User: How does a small helical binder grip a site that mixes exposed aromatic rings with flexible, positively charged side chains? The target is a bacterial thioredoxin domain-containing protein.

Target sequence: MAMNTTYAAQEPSRNEVDALEGATLIEFGAPWCGFCRAAQPLIEQAFQDHPAIRHLKIEDGSGRRLGRSFKVKLWPTLIFFRNGQEVSRLVRPASTDDIRQGLAGIDQ

Starting binder: QNLLERLIRGIDLMIREAKRLLRQGIRPSRMSSLIKELEFIKDYLVEEGGEDDDEDLYNAALKNFERQVNQ

This is the structural model for those sequences.
Amino acid sequence: MAMNTTYAAQEPSRNEVDALEGATLIEFGAPWCGFCRAAQPLIEQAFQDHPAIRHLKIEDGSGRRLGRSFKVKLWPTLIFFRNGQEVSRLVRPASTDDIRQGLAGIDQ
Amino acid sequence: QNLLERLIRGIDLMIREAKRLLRQGIRPSRMSSLIKELEFIKDYLVEEGGEDDDEDLYNAALKNFERQVNQ
Repeated sequence: MAMNTTYAAQEPSRNEVDALEGATLIEFGAPWCGFCRAAQPLIEQAFQDHPAIRHLKIEDGSGRRLGRSFKVKLWPTLIFFRNGQEVSRLVRPASTDDIRQGLAGIDQ
Repeated sequence: QNLLERLIRGIDLMIREAKRLLRQGIRPSRMSSLIKELEFIKDYLVEEGGEDDDEDLYNAALKNFERQVNQ
């Protein structure tokens, strides 16, 4: 299973994210966020074709350093990384196809 | 009175109204989520404001507020 359905117990540091190798999607959101819940089936559908991509599901909010370091302002925000570098991002995605394109852009 | 202060005040007014509706029991799950989003946006503007997209962030907050209050 490539996609996480629960928020990580502890967020990684910015340095840990910058050091990740390969393809990673970081999903920023909050459990009470309606836009985040609406995006879950879209992300799940898009991930079916990309099971090897690392998925980090990170709760964001006041005082959360990782989201602030990436200037995350609205939820959900999906950031697509290759070898620790941001390739693209989606804010409040409403289309499985847009998420698929983001995943394809970082999958080998 | 600069633009950033006006935007923050506008968000405060939206928070106040959403809290009023929550106290009346009007769509309490929606109002609670809306308040949390508005408070996050306000905190962002207070701490990191003065950027070119401040108004865009305010407009996103206003659009969501109107959607949640009017639907």

Model: It has to cover greasy surfaces, such as the target's Trp32, Phe35, Leu74 and Trp75, while accommodating charges such as Arg68, Lys73 and Arg92. Every structure here, and every gain, loss or lack of change, is a computational estimate, not a measurement. Each round mutates the template, the best binder so far.

User: The first round changes Glu37 to Gln and Phe40 to Ile, in the binder's second helix. Glu37 pairs with target Arg92, and Phe40 lies against target Gly61, Lys73 and Trp75.

Model: The calculation strongly disfavors the pair and finds no reliable binding geometry. Losing the charge, the flat ring or both could be responsible.

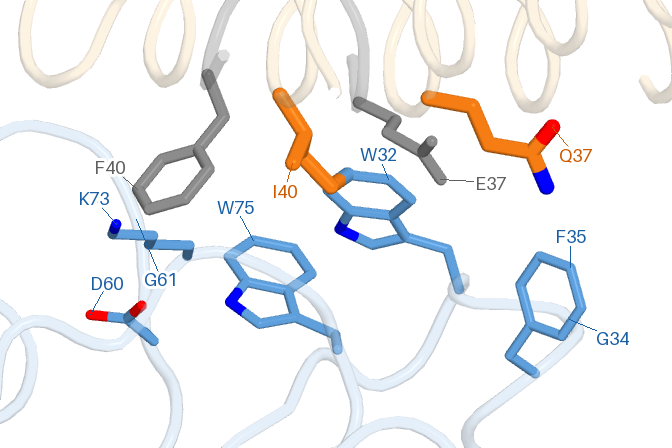
Glu37 to Gln and Phe40 to Ile near target Trp32, Phe35 and Trp75, with old side chains gray, new ones orange and target residues blue. Dashes in these pictures mark polar contacts in a single prediction; the description keeps to bonds found in a majority of the models.

User: What about Ile41 to Val with Tyr44 to Phe, on the same helix? Ile41 grazes target Lys73 and Leu74, while Tyr44 rests against Arg68 and Lys73.

Model: This is disfavored, and the binder's placement becomes uncertain. A methylene and a hydroxyl disappear together, so neither can be singled out.

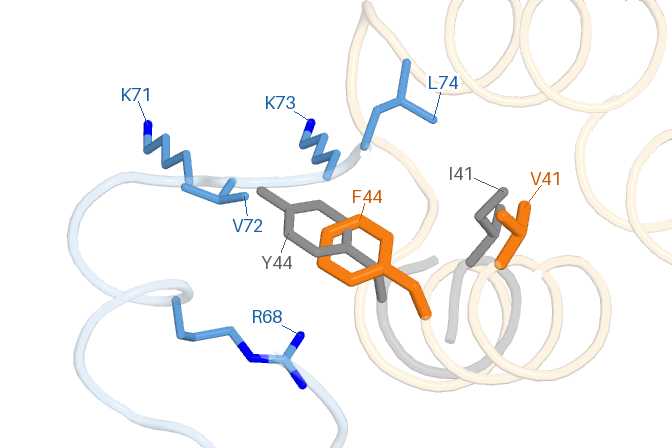
Ile41 to Val and Tyr44 to Phe beside target Arg68, Lys73 and Leu74.

User: And Tyr44 to Arg alone, replacing that ring against target Arg68 and Lys73?

Model: It is strongly favored and becomes the template. Arg44 keeps both contacts despite the nearby like charge. Binder Phe40 gains contact with target Ser62 and Arg68, while binder Glu47 loses its salt bridge to Arg68. Arginines can stack their flat ends, which may help, but the contacts do not fully explain the gain.

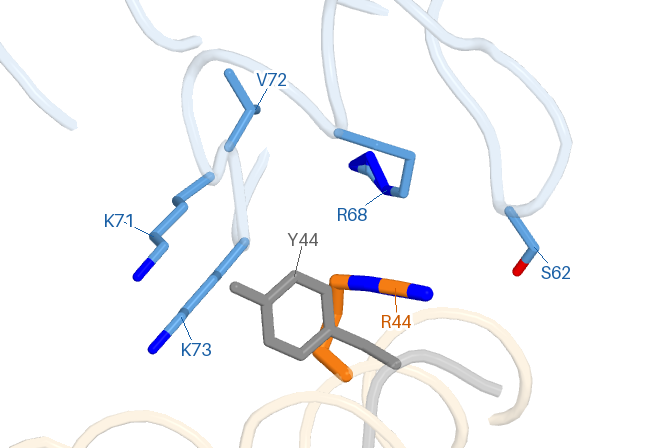
Tyr44 to Arg near target Ser62, Arg68 and Lys73.

User: Next come Phe40 to Gln, Asp53 to Asn and Ala60 to Val. Phe40 sits among target Gly61, Ser62, Arg68, Lys73 and Trp75. Asp53, in a loop, pairs with Lys73, and Ala60, in the third helix, touches Leu74.

Model: The trio is heavily disfavored, with no dependable arrangement predicted. The lost ring, the lost charge and crowding by valine are all possible causes.

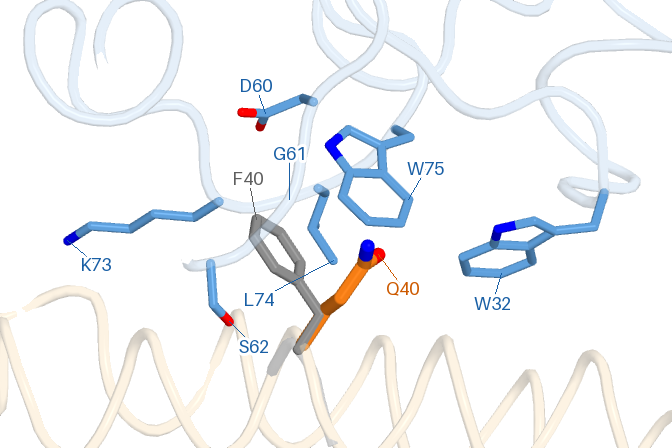
Phe40 to Gln, overlaid on the earlier design's pose, near target Gly61, Lys73 and Trp75.

User: Suppose Phe40 goes to His, Arg44 to Tyr and Phe65 to Tyr? The first two share target Arg68 and Lys73, and Phe65, in the third helix, has no lasting contact.

Model: The calculation disfavors this set. His40 hydrogen-bonds to the backbone of target Lys73 and touches Trp75, Tyr44 resumes its old contacts, and Tyr65 stays uninvolved. Undoing the favored arginine is a plausible cause.

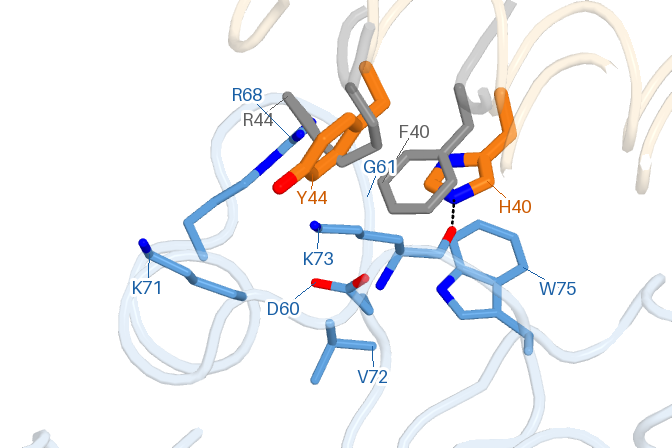
Phe40 to His and Arg44 to Tyr near target Arg68, Lys73 and Trp75.

User: How about Lys36 to Arg, Phe40 to Met and Ile41 to Ser? These second-helix residues cover target Trp32, the patch around Trp75, and Leu74, respectively.

Model: They are sharply disfavored, and no trustworthy complex emerges. Giving up both a ring and a branched hydrocarbon may weaken the predicted packing.

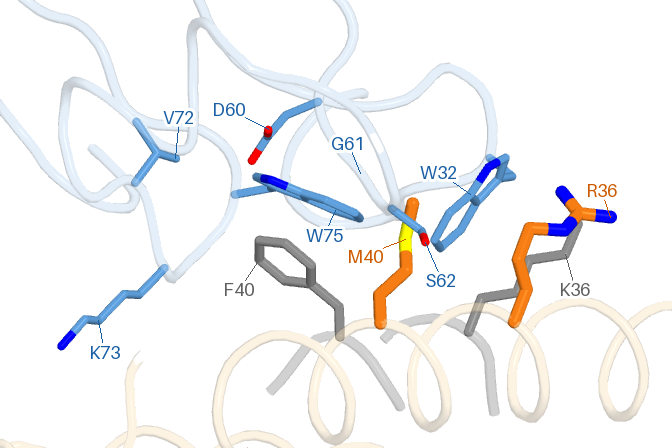
Lys36 to Arg and Phe40 to Met near target Trp32, Lys73 and Trp75.

User: Ile41 to Val now comes with Glu51 to Gln. Ile41 touches target Leu74, and Glu51, in the loop, brushes Lys71 and Lys73.

Model: This pair is strongly disfavored. Val41 hardly reaches Leu74, Gln51 only skims Lys73, and binder Phe40 and Asp43 lose packing against target Ser62. Looser hydrophobic contact or less charge near the lysines could explain it.

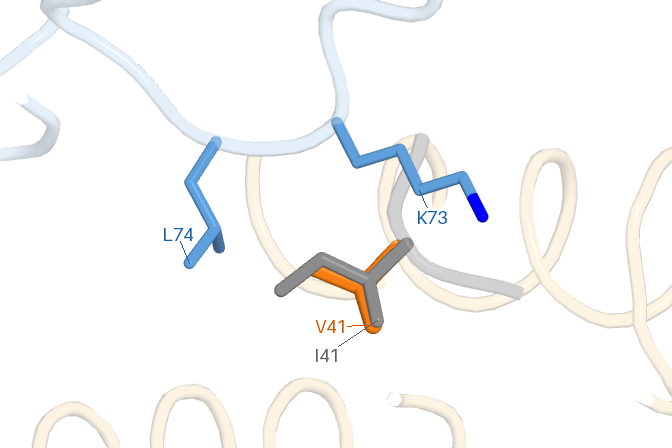
Ile41 to Val beside target Lys73 and Leu74.

User: What does Glu37 to Tyr do alone? The glutamate touches target Trp32 and pairs with Arg92.

Model: The calculation disfavors it by a wide margin and cannot place the binder with confidence. In this template, a ring apparently cannot make up for the lost salt bridge.

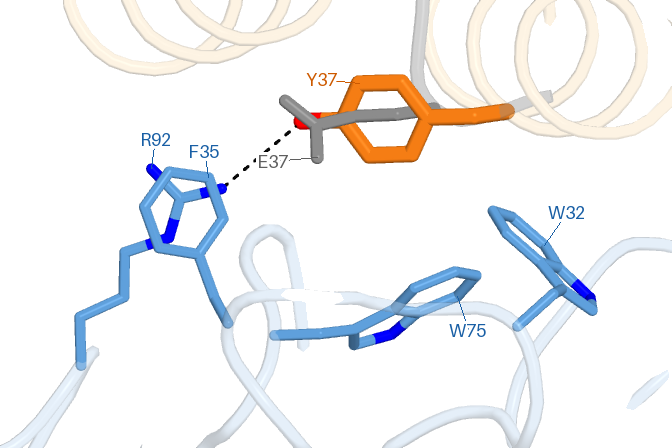
Glu37 to Tyr near target Trp32, Phe35, Trp75 and Arg92.

User: And Asp53 to Tyr, at the loop's salt bridge to target Lys73?

Model: That is strongly disfavored, leaving the binding geometry unresolved. The charge pair probably matters, though tyrosine's bulk might also disturb the loop.

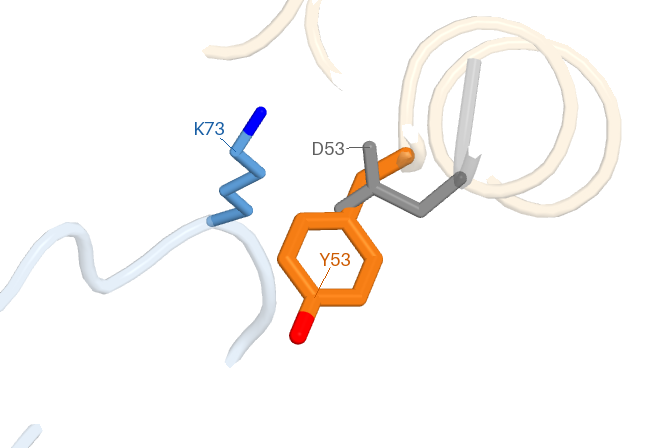
Asp53 to Tyr beside target Lys73.

User: Consider Ser33 to Glu, Glu37 to Phe and Arg44 to Tyr. Ser33, in the second helix, hydrogen-bonds to target Trp32's backbone, Glu37 pairs with Arg92, and Arg44 meets Arg68 and Lys73.

Model: The combination is heavily disfavored and yields no credible placement. It removes both Arg92's partner and the favored arginine, so it says little about Glu33.

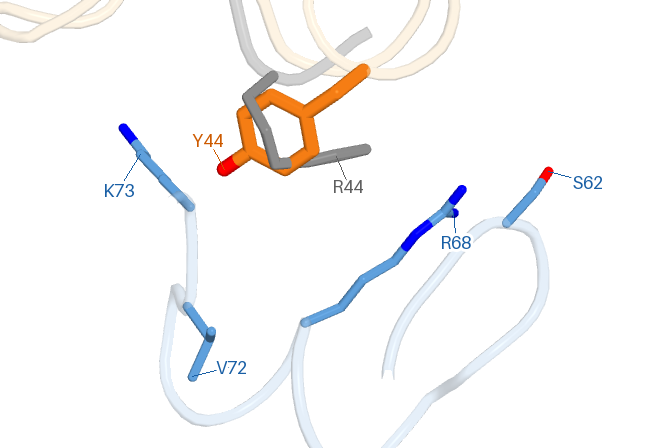
Arg44 to Tyr near target Ser62, Arg68 and Lys73.

User: What if Ser33 to Glu accompanies Phe40 to His, altering the Trp32 backbone bond and the ring beside target Lys73 and Trp75?

Model: The calculation favors this, and both mutations enter the template. Glu33 forms a salt bridge with target Arg37. His40 hydrogen-bonds to the Lys73 backbone while keeping a ring against Trp75. Either may supply the gain. Histidine's earlier setback may reflect the simultaneous loss of Arg44.

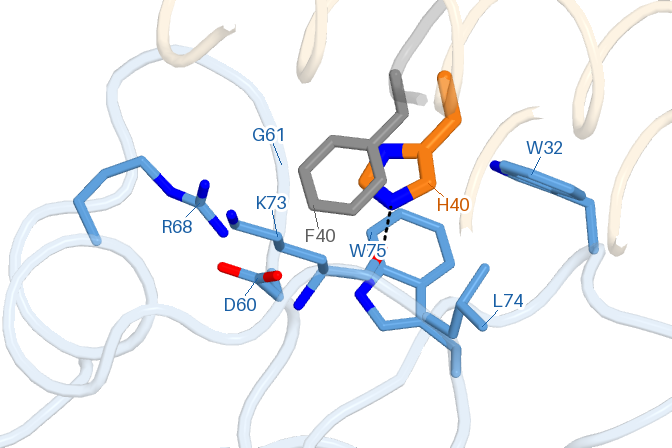
Phe40 to His near target Gly61, Lys73 and Trp75.

User: Next is Lys63 to Glu, at a third-helix position with no lasting target contact.

Model: The calculation is indifferent, so the template stands. Glu63 finds no steady partner either.

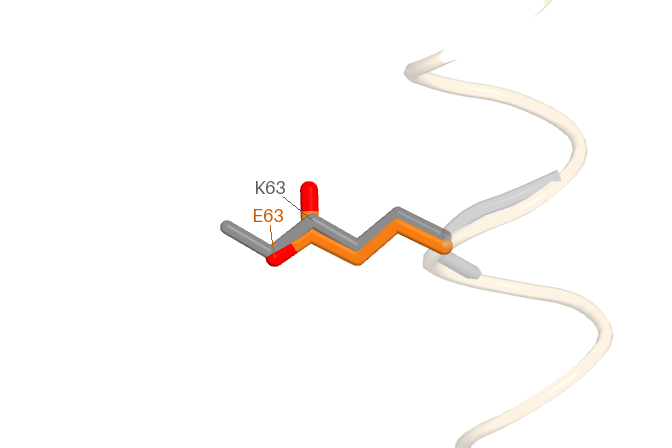
Lys63 to Glu, with no target residue near enough to show.

User: And Gln24 to Ala, in the first helix, also without a steady contact?

Model: It is neither favored nor disfavored, and is not kept. Alanine likewise stays clear of the target.

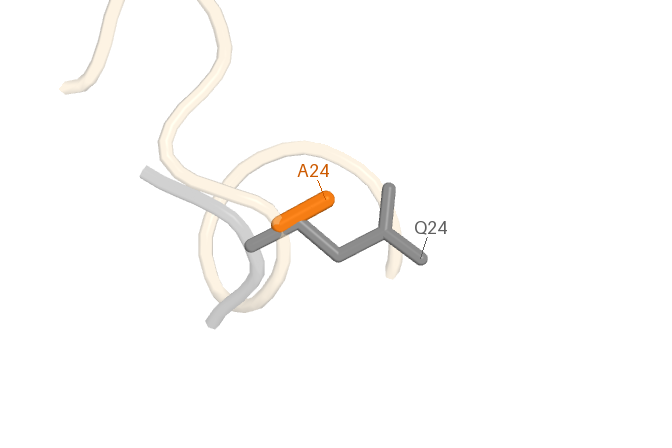
Gln24 to Ala, with no target residue within drawing range.

User: Now take Leu13 to Arg, Glu37 to Tyr and Lys63 to Glu together. Leu13, in the first helix, and Lys63 do not engage the target, while Glu37 touches Phe35 and pairs with Arg92.

Model: This set is favored, and all three carry forward. Tyr37 nestles against target Trp32, Cys33, Phe35 and Trp75. Glu63 touches Phe35 and takes over the Arg92 salt bridge, while Arg13 remains uninvolved. Binder Ile41 loses contact with target Leu74.

Tyrosine alone was disfavored and Glu63 alone neutral, so the likely lesson is that the ring pays once another acid serves Arg92. That remains an inference, since Arg13, Glu33 and His40 were also absent when tyrosine was tried alone.

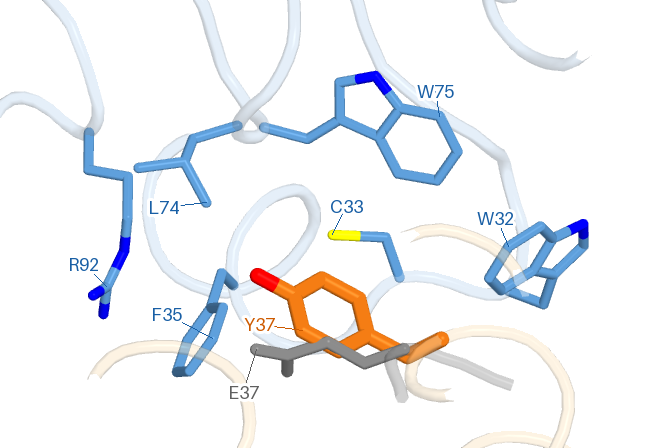
Glu37 to Tyr among target Trp32, Cys33, Phe35 and Trp75.

User: How do Lys36 to Arg, Glu47 to Arg and Glu51 to Asp fare? Lys36 lies on target Trp32, Glu47 in the second helix skims Ser62, and Glu51 grazes Lys73.

Model: They are disfavored by the calculation. Arg36 keeps the Trp32 contact and Asp51 pairs with Lys73, but Arg47 brings positive charge close to target Arg68. Binder Arg44 stops resting on Arg68, and Tyr37 leaves target Cys33 and Trp75. Repulsion may shift the helix.

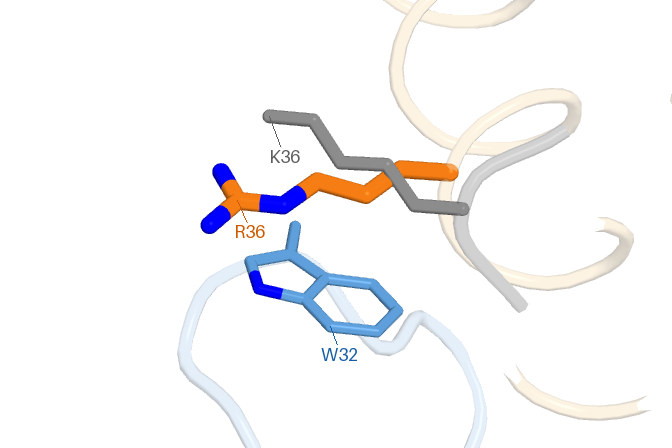
Lys36 to Arg beside target Trp32.

User: What about Asp56 to Glu, where the third helix just reaches target Leu74?

Model: The result is essentially neutral, and the template is unchanged. The longer side chain settles against Leu74, but added contact brings no clear predicted benefit.

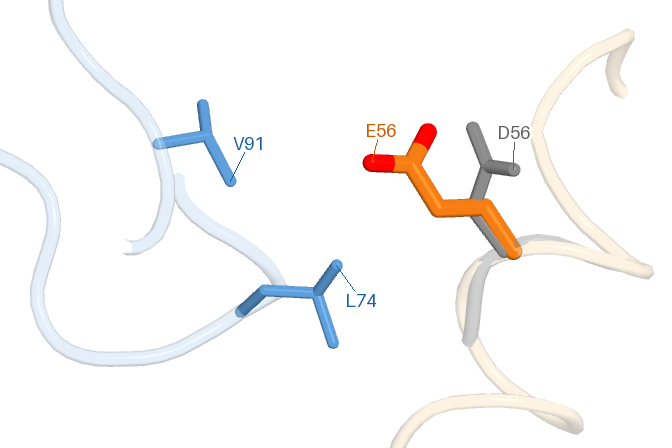
Asp56 to Glu near target Leu74 and Val91.

User: Try Arg44 to Val with Glu47 to Asp. Arg44 now hydrogen-bonds to target Ser62 besides touching Arg68 and Lys73, and Glu47 brushes Ser62.

Model: The calculation strongly disfavors them. Val44 retains only Lys73, and Asp47 has no steady contact. The shorter side chains probably cannot span the gap, and both suit a helix less well.

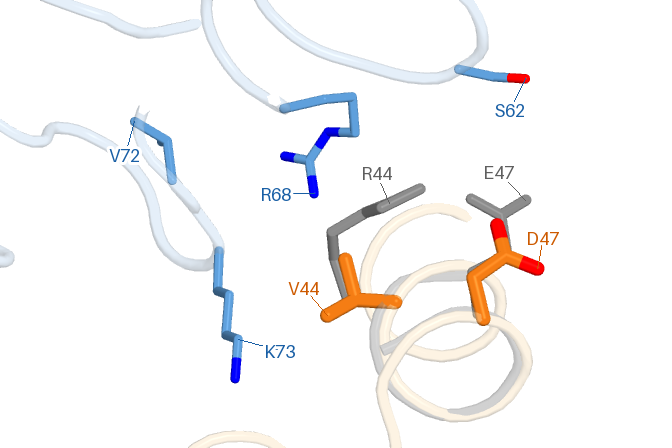
Arg44 to Val and Glu47 to Asp near target Ser62, Arg68 and Lys73.

User: And Tyr37 to Met with Arg44 to Asp? Tyr37 sits among the target's aromatic rings, and Arg44 reaches Ser62, Arg68 and Lys73.

Model: These are heavily disfavored, with no convincing complex predicted. Aspartate might seem suited to the positive neighbors, but lost reach or the missing ring may outweigh any attraction.

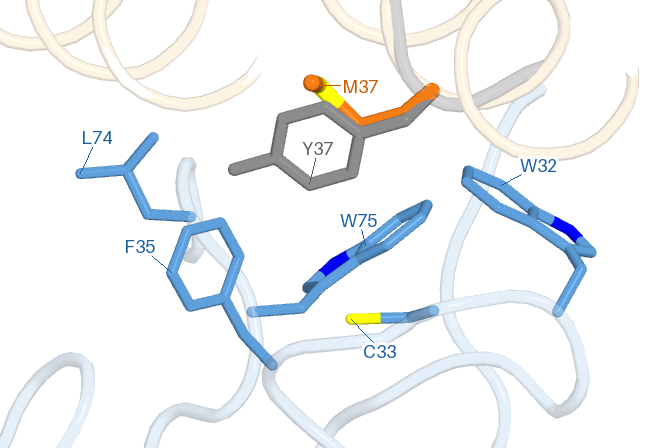
Tyr37 to Met near target Trp32, Phe35 and Trp75.

User: Which design is best overall?

Model: The template carrying Leu13 to Arg, Ser33 to Glu, Glu37 to Tyr, Phe40 to His, Tyr44 to Arg and Lys63 to Glu. It is strongly favored over the start, and its interface is confidently predicted.

Its sequence: QNLLERLIRGIDRMIREAKRLLRQGIRPSRMSELIKYLEHIKDRLVEEGGEDDDEDLYNAALENFERQVNQ

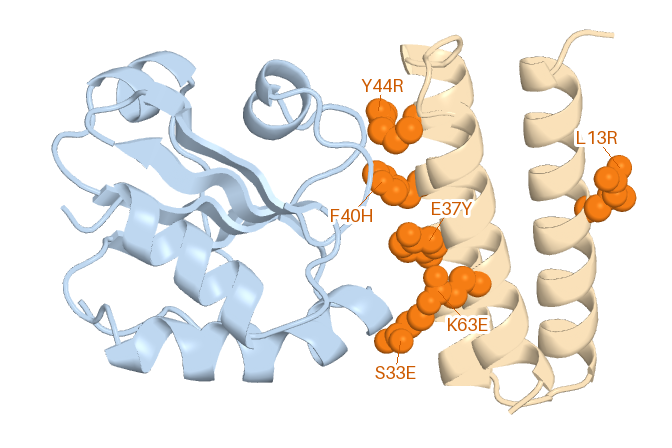
The final complex, target pale blue and binder pale orange, with side chains that differ from the start as orange spheres.

User: So what does this target want from a binder?

Model: The predictions favor a second helix that covers the target's aromatic patch with Lys36, Tyr37 and a ring at position 40, where histidine also bonds to the target backbone. Position 44 prefers arginine's long reach, despite the positive neighbors, and Asp43 hydrogen-bonds to target Ser62. From the third helix, Leu57 covers target Leu74 and Asn64 meets Phe35.

Around this core, the predictions favor acids facing the target's positive residues: Glu33 for Arg37, Glu48 for Arg68, Asp53 for Lys73 and Glu63 for Arg92. They argue against leaving Arg92 unpaired or replacing Asp53. Less certainly, because the mutations came in groups, they also discourage losing the ring at 40, shortening 41 or 44, and placing a positive charge at 47.